Side-chain replacements in a minibinder for UPF0342 protein LRC_11170

The target is the bacterial UPF0342 protein LRC_11170.

Target sequence: MINIYDTANQMEQDLRKTSQYQELKTAYEALKADETAFRCFNEIHSLQEELQKKQMSGQKPTEDDFKKLQDLGKEADGYETLQTLMQKEQALSMMMDELSKIIFRPIQELYKD

Starting binder sequence: SRIKDMAIELMSDTFAAQSADEVRALMKEADRIERVVDESGDPDDDSYRKMLKLVRYFLFFAMIRFLAQ

Structure prediction before any mutation:
């Protein structure tokens, strides 16, 4: 009898061993050691939170919000550690999306047509 | 400008997205806007390319959130 939760726990362990996970972890530690880049990283997440809260309250982004995003994008482009982190996050996200598709495939096939 | 209008709309839609499928569609829209920026050849449009990197970052982060729900 298959215990699917043992398989899931094994996948969690294997995920930690992937290059995508290990490289992201390394990139995050490097970013934290780069004080100015890490400050920019925190500003990016603060802006994300601000814009998410506006959306939740029904407010639309303003011209000032767009200007902030443009300015922050220009600043972030100058920090190699931050650019590396963003690349590694993108790679991990792509892997997680593909894993999700694999896991749901039997359900999607069941309702096909 | 047209590129500015497209970028503003993408930014607004990014924070309004509520599913992995919407995030995937918005990632394709970001690719389309980047091609328009590349075709313009205007160095002043480079700021939109850098902003699009942040928008893609937000979209990938949103993808992880929706997949974890």
């Amino acid at each position: 009898m298959i215990n699917i939760y043992d398989t899931a726990n094994q996948m969690e362990q294997d995920l930690r061993k992937t290059s995508q996970y290990q490289e992201l972890k390394t990139a995050y530690e490097a970013l934290k050691a780069d004080e100015t880049a890490f400050r920019c990283f925190n500003e990016i997440h603060s802006l994300q939170e601000e814009l998410q809260k506006k959306q939740m309250s029904g407010q639309k982004p303003t011209e000032d919000d767009f200007k902030k995003l443009q300015d922050l994008g220009k600043e972030a482009d100058g920090y190699e550690t931050l650019q590396t982190l963003m690349q590694k996050e993108q790679a991990l996200s792509m892997m997680m999306d593909e894993l999700s598709k694999i896991i749901f495939r039997p359900i999607q096939e069941l309702y096909k047509d | 400008s047209r590129i500015k209008d497209m970028a503003i709309e993408l930014m607004s839609d990014t924070f309004a997205a509520q599913s992995a499928d919407e995030v995937r569609a918005l990632m394709k829209e970001a690719d389309r806007i980047e091609r328009v920026v590349d075709e313009s050849g205007d160095p002043d449009d480079d700021s939109y390319r850098k902003m699009l990197k942040l928008v893609r970052y937000f979209l990938f982060f949103a993808m992880i959130r929706f997949l974890a729900q």

None of these binders has been made or assayed; all structures and binding effects are predictions.

Problem 1. Each round modifies the template, the best design so far, beginning with the starting binder. Is any binding penalty predicted from A7Y?

Solution. None, and no bonus either. In binder helix 1, tyrosine rests against target F66 just as alanine does. The backbone of binder F15 gains a hydrogen bond to target Q52, but binder M11 and S12 lose touch with target P61, and M11 with target F66. Gains and losses may cancel.

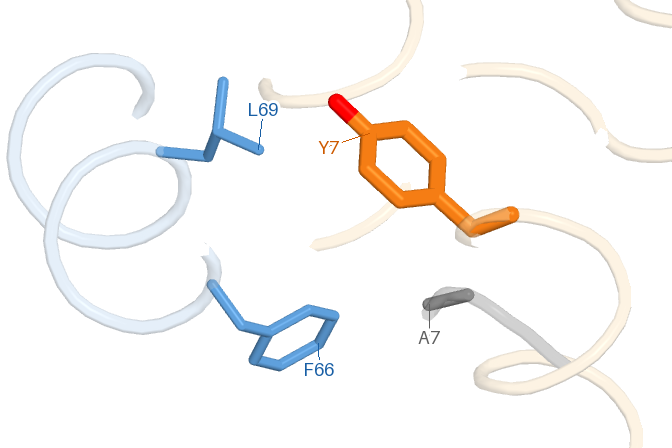
A7Y beside target F66 and L69, with the old side chain gray, the new one orange and target residues blue. In every panel, a dashed line is a polar contact in that particular model; the text follows the consensus of the predictions, so the two can differ.

Problem 2. Relative to the template, would F15T+F58Q be expected to raise or lower binding?

Solution. Neither; it would likely stay about level. In helix 1, threonine keeps the old ring's contact with target L51 but not with Q48 or Q52. In helix 3, glutamine keeps target Q48 while giving up I44 and L69. The contacts do not explain why shedding so much packing costs so little.

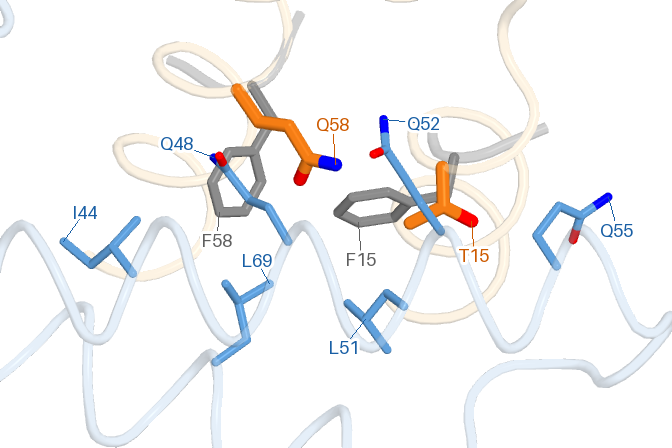
F15T+F58Q with target I44, Q48, L51, Q52, Q55 and L69.

Problem 3. Is predicted binding better after F60Q, or not?

Solution. Not better; essentially unchanged. This helix 3 side chain trades contact with target S93 for Q90. Both partners are polar, which may be why an amide serves as well as an aromatic ring.

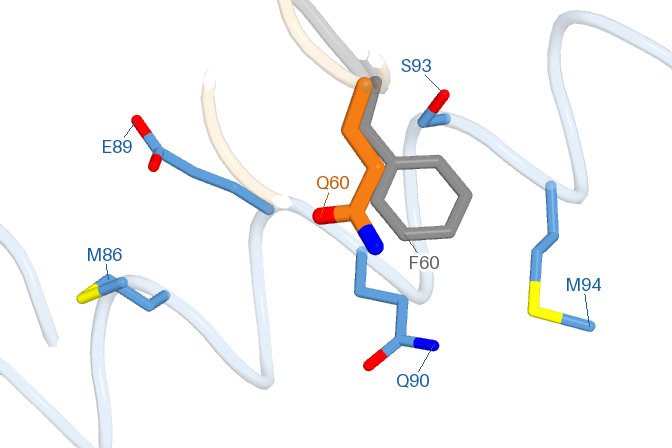
F60Q near target E89, Q90, S93 and M94.

Problem 4. Is K50N predicted to make the binder stick better?

Solution. No, predicted binding stays roughly where it was. The helix 3 lysine lies along target K74 and forms a salt bridge with target D77. The shorter, neutral asparagine touches target G73 and K74 and has no such bridge, suggesting that this charge pair is dispensable.

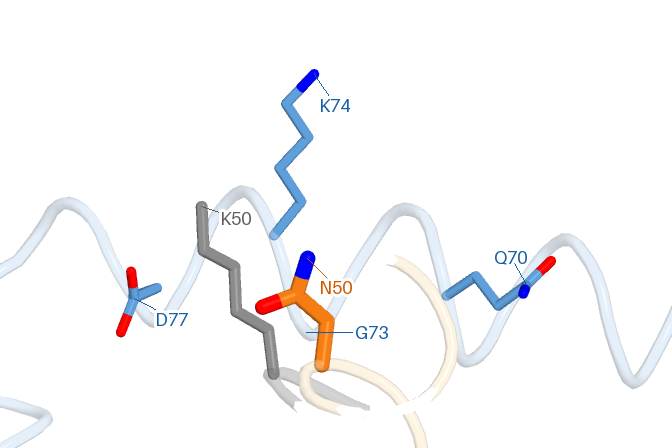
K50N with target Q70, G73, K74 and D77.

Problem 5. After A16L+K50N, does the modelled binder hold the target more or less avidly?

Solution. Apparently neither. Binder N50 behaves as in the previous round, and leucine at position 16 in helix 1 meets only target Q55, as alanine does. Its extra carbons find no new partner.

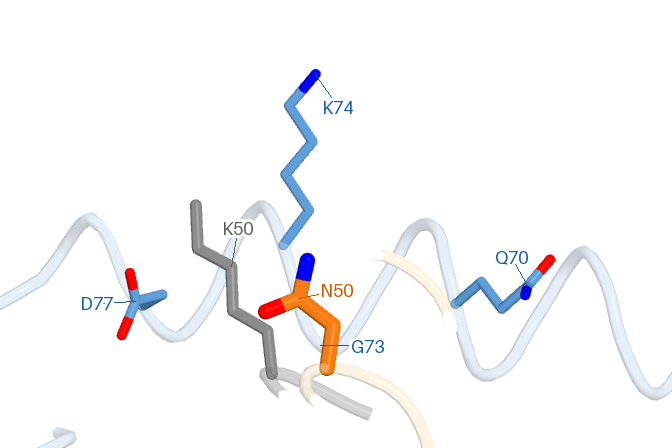
The K50N replacement beside target Q70, G73, K74 and D77.

Problem 6. Is any binding penalty expected from I8S+F15Q?

Solution. None is predicted, nor any gain. In helix 1, serine still reaches target F66 despite being smaller than isoleucine. Glutamine exchanges the ring's packing against target Q48, L51 and Q52 for a hydrogen bond to Q48 and contact with L51 and Q55. An amide plausibly suits this glutamine-rich patch.

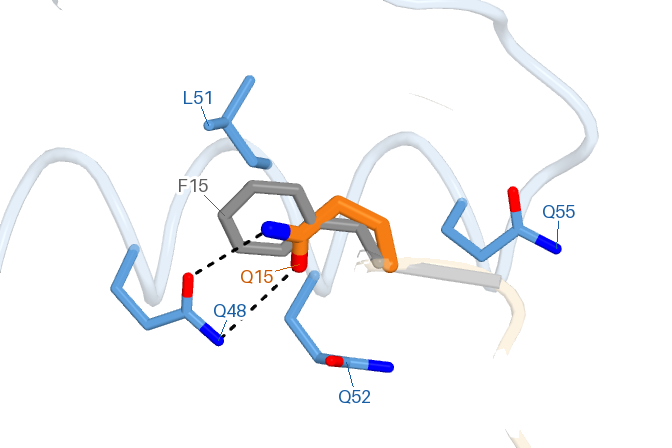
F15Q among target Q48, L51, Q52 and Q55.

Problem 7. Would M51Q+F60T be expected to raise or lower binding relative to the template?

Solution. Most likely neither. In helix 3, position 51 keeps target F66 and Q70 but loses L69, while position 60 adds target E89 and Q90 to S93. Binder S12 gains hydrogen bonding to target Q55, perhaps offsetting lost hydrophobic contact, including that with target M86 and M96.

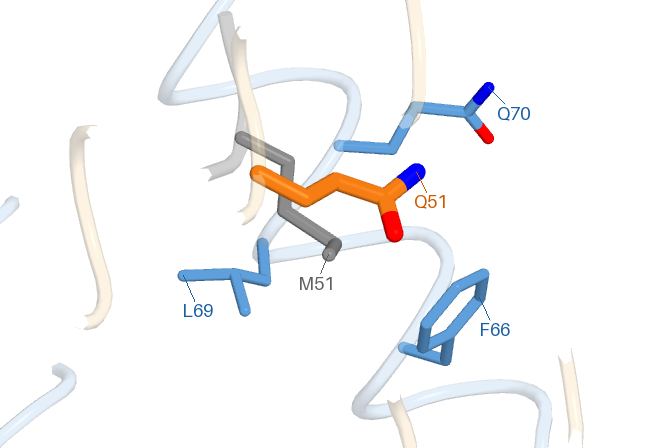
M51Q with target F66, L69 and Q70.

Problem 8. Is computed binding better after R24Y+K50E, or not?

Solution. Not. It is far worse. In the template, R24 in helix 2 forms a salt bridge with target D97, and K50 with target D77. The variant cannot be placed reliably on the target, so its contacts are unknown. Since K50N is tolerated, losing the D77 bridge alone is an unlikely cause. Glutamate may repel D77, the loss of arginine may matter, or both.

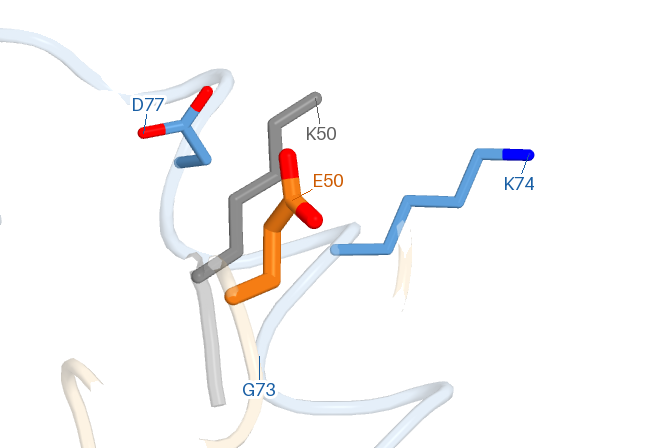
K50E with target G73, K74 and D77.

Problem 9. After A7I+V55L, is the binder predicted to bind more or less avidly?

Solution. Far more avidly, it seems, and this becomes the template. Valine in helix 3 only grazes target L69, whereas the longer leucine settles against it. Isoleucine keeps position 7 on target F66 with more nonpolar surface than alanine. Binder M11 adds target D65, and binder K53 exchanges its salt bridge to target D77 for contact with M86. Fuller packing around target F66 and L69 probably explains the gain, though neither replacement is tested alone.

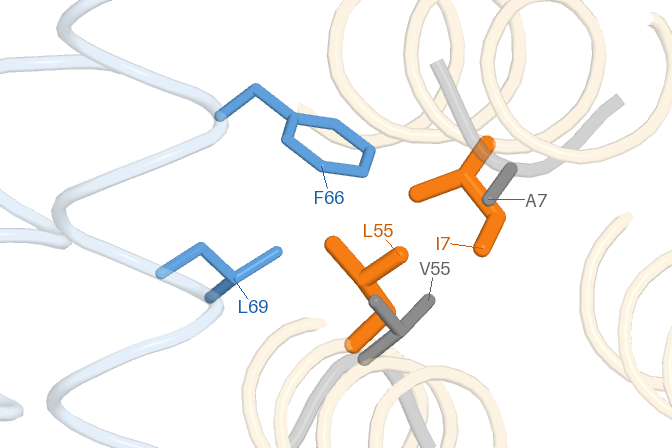
A7I+V55L beside target F66 and L69.

Problem 10. Is any binding penalty predicted from F15Y?

Solution. Yes, a penalty, so the template keeps phenylalanine. Both rings lie against target Q48, L51, Q52 and Q55, leaving no explanation in the contacts. Threonine and glutamine are tolerated here in paired replacements, so the trouble may be fitting a hydroxyl at the tip of a rigid ring, rather than polarity itself.

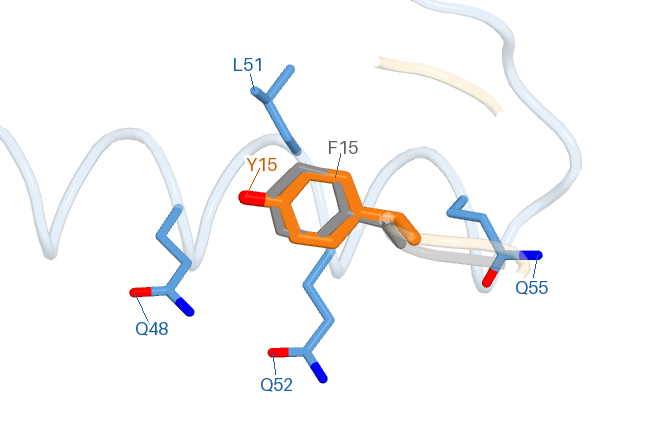
F15Y among target Q48, L51, Q52 and Q55.

Problem 11. Does Y48A carry any predicted binding penalty?

Solution. Yes, it does, and tyrosine stays. From helix 3 its ring leans on target F66, while alanine makes no lasting contact with the target. Binder K53 returns from target M86 to its salt bridge with D77. Reduced cover for the hydrophobic F66 ring is a plausible cause of the decline.

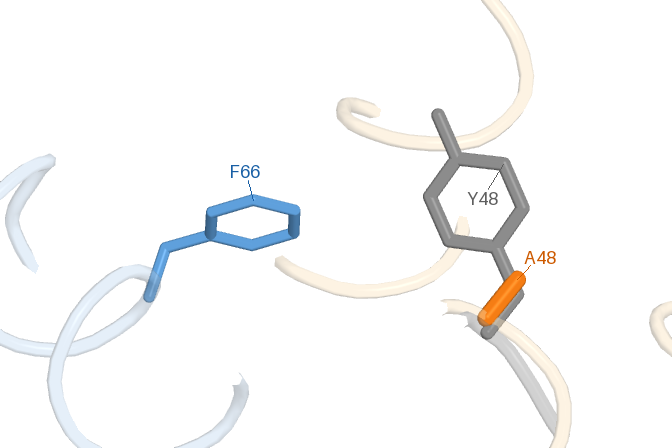
Y48A beside target F66.

Problem 12. Relative to the template, would M63L be expected to raise or lower binding?

Solution. Raise it, most likely, and M63L joins the template. Both side chains touch target D97 from helix 3, so the contacts do not account for the gain. Leucine is less flexible than methionine and may give up less freedom on binding.

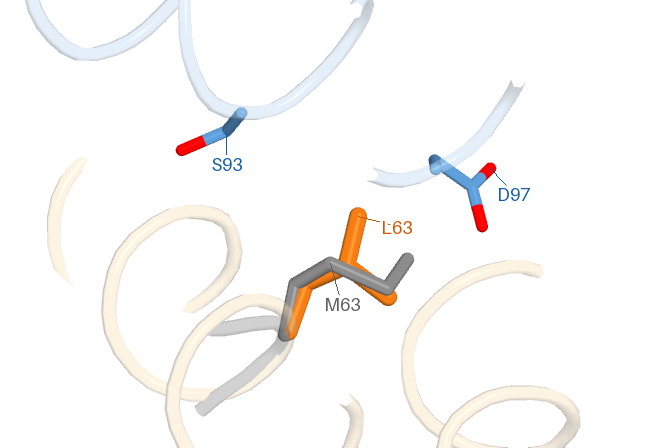
M63L with target S93 and D97.

Problem 13. Is predicted binding better after K50P+F61T, or not?

Solution. Not better; about the same. Proline keeps contact with target G73 and D77 and adds K74, but cannot form the salt bridge. Binder K53 bridges to D77 instead, perhaps compensating. Further along helix 3, threonine replaces ring packing against target H45 and Q48 with a hydrogen bond to Q48 and contact with E89. Proline usually strains helices, but may be tolerated this near the start of one.

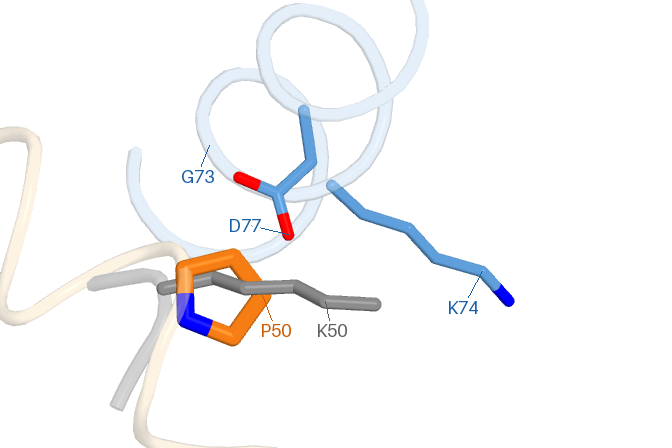
K50P with target G73, K74 and D77.

Problem 14. Is I8M expected to make the binder stick better?

Solution. No, predicted binding hardly moves. Methionine keeps the contact that isoleucine makes with target F66 and extends to T62 in a target loop. That extra reach appears insufficient by itself, and the template is unchanged.

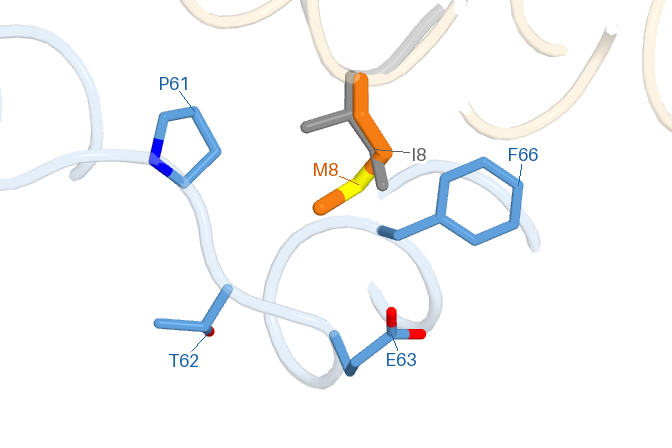
I8M near target P61, T62, E63 and F66.

Problem 15. After I8M+I64D, does the modelled binder bind more or less avidly?

Solution. More avidly, it seems, and both replacements enter the template. Binder M8 again touches target T62 and F66. In helix 3, aspartate exchanges isoleucine's packing against target S93 and M96 for a hydrogen bond to S93, whose hydroxyl is a natural partner for a carboxylate. Because I8M alone changes little, I64D probably supplies the gain, by itself or together with M8.

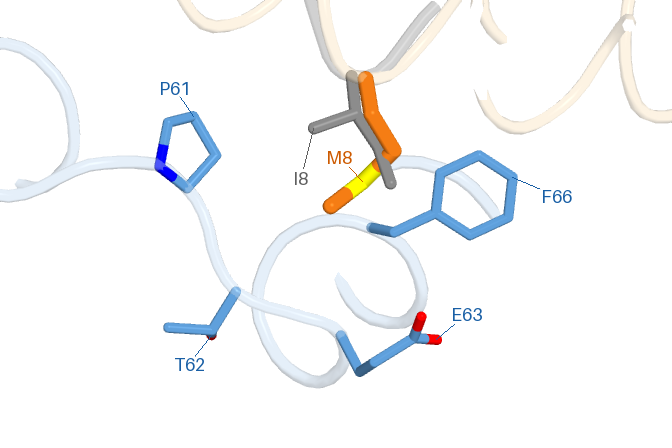
The I8M replacement beside target P61, T62, E63 and F66.

Problem 16. Is any binding penalty predicted from M51V+L54N?

Solution. Yes, a large one. Valine retains methionine's partners, target F66, L69 and Q70. Binder L54, also in helix 3, nestles among target I44, L69, L72, G73 and M86; asparagine keeps only L69, hydrogen bonding to its backbone. Binder L55 and F58 also lose target L69 and I44, respectively. A polar amide in this hydrophobic pocket is the likelier cause, although M51V may contribute.

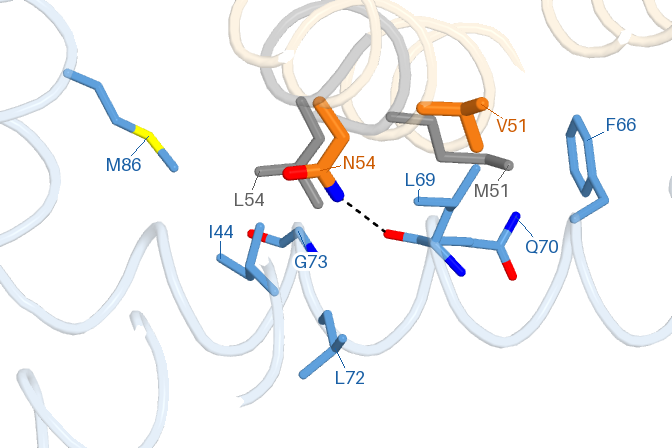
M51V+L54N with target I44, F66, L69, Q70, L72, G73 and M86.

Problem 17. Would Y57M+F60V be expected to raise or lower binding?

Solution. Neither; it would likely match the template. In helix 3, methionine loses tyrosine's hydrogen bonds to target H45 and E89, keeps I44 and M86, and adds F41. Valine touches target E89 and Q90 in place of Q90, S93 and M94, while binder M27 picks up M94. New nonpolar contact may balance the lost hydrogen bonds.

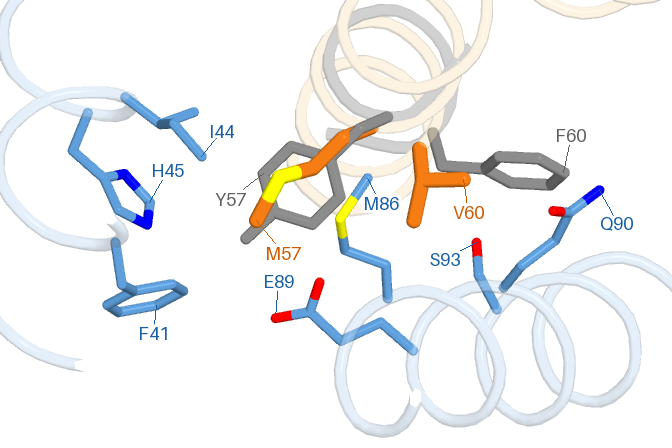
Y57M+F60V with target F41, I44, H45, M86, E89, Q90 and S93.

Problem 18. Is computed binding better after F15N, or not?

Solution. Not better; much the same. Asparagine preserves the ring's contacts with target L51, Q52 and Q55 and turns the contact with Q48 into a hydrogen bond, while binder F61 loses Q48. Here too, an amide seems a fair substitute among the target's glutamines.

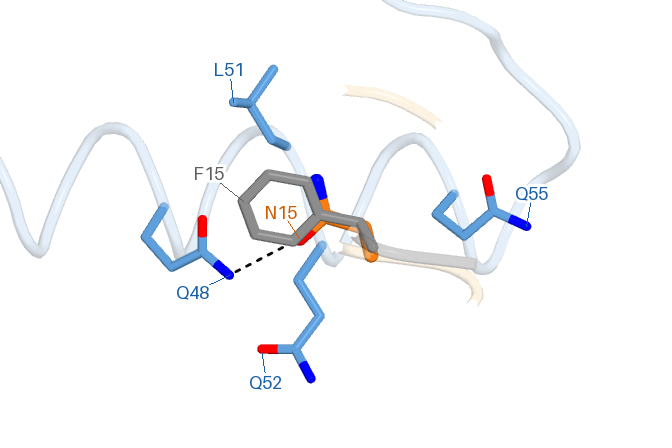
F15N among target Q48, L51, Q52 and Q55.

Problem 19. Is M8L+F60T predicted to make the binder stick better?

Solution. No, predicted binding stays about where it was. Leucine keeps target F66 and swaps T62 for P61. Threonine keeps target Q90 but gives up S93 and M94, again suggesting that position 60 needs no large ring.

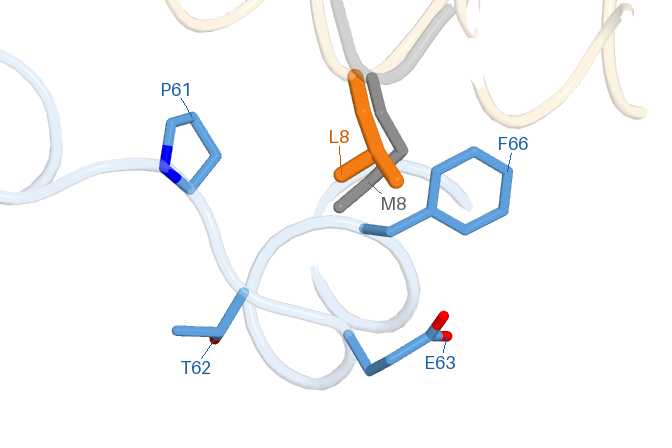
M8L near target P61, T62, E63 and F66.

The best design overall is the template from round 15, which carries A7I+I8M+V55L+M63L+I64D and is predicted to bind far better than the starting binder.

Final binder sequence: SRIKDMIMELMSDTFAAQSADEVRALMKEADRIERVVDESGDPDDDSYRKMLKLLRYFLFFALDRFLAQ

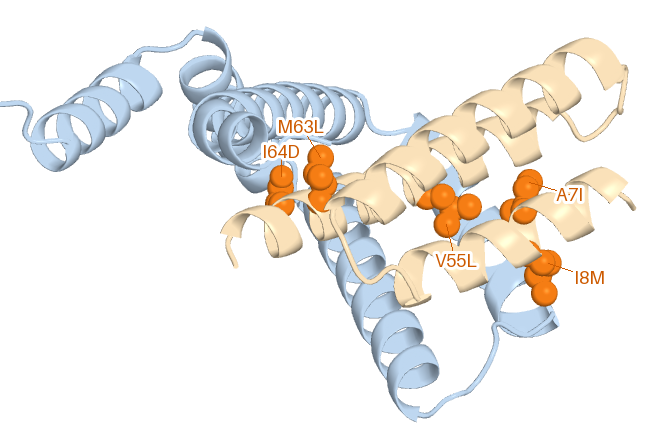
The whole final complex, with the target pale blue, the binder pale orange and side chains that differ from the start as orange spheres.

The predictions favor hydrophobic cover for target F66 and L69 and the pocket beside them. On the binder, that means isoleucine at 7 together with leucine at 55, leucine at 54, and tyrosine over alanine at 48. Further along helix 3, they favor leucine at 63 against target D97 and aspartate at 64 hydrogen bonding to target S93, the latter tested only alongside methionine at 8.

Binder positions 8 and 60 accept varied side chains, and position 15 takes phenylalanine or a smaller polar residue, though tyrosine is disfavored. Position 50 can do without its positive charge. The changes most worth avoiding, each predicted to be very costly as a pair, are R24Y+K50E, which removes positive charges facing target aspartates and adds a negative one, and M51V+L54N, which puts a polar group into the hydrophobic pocket.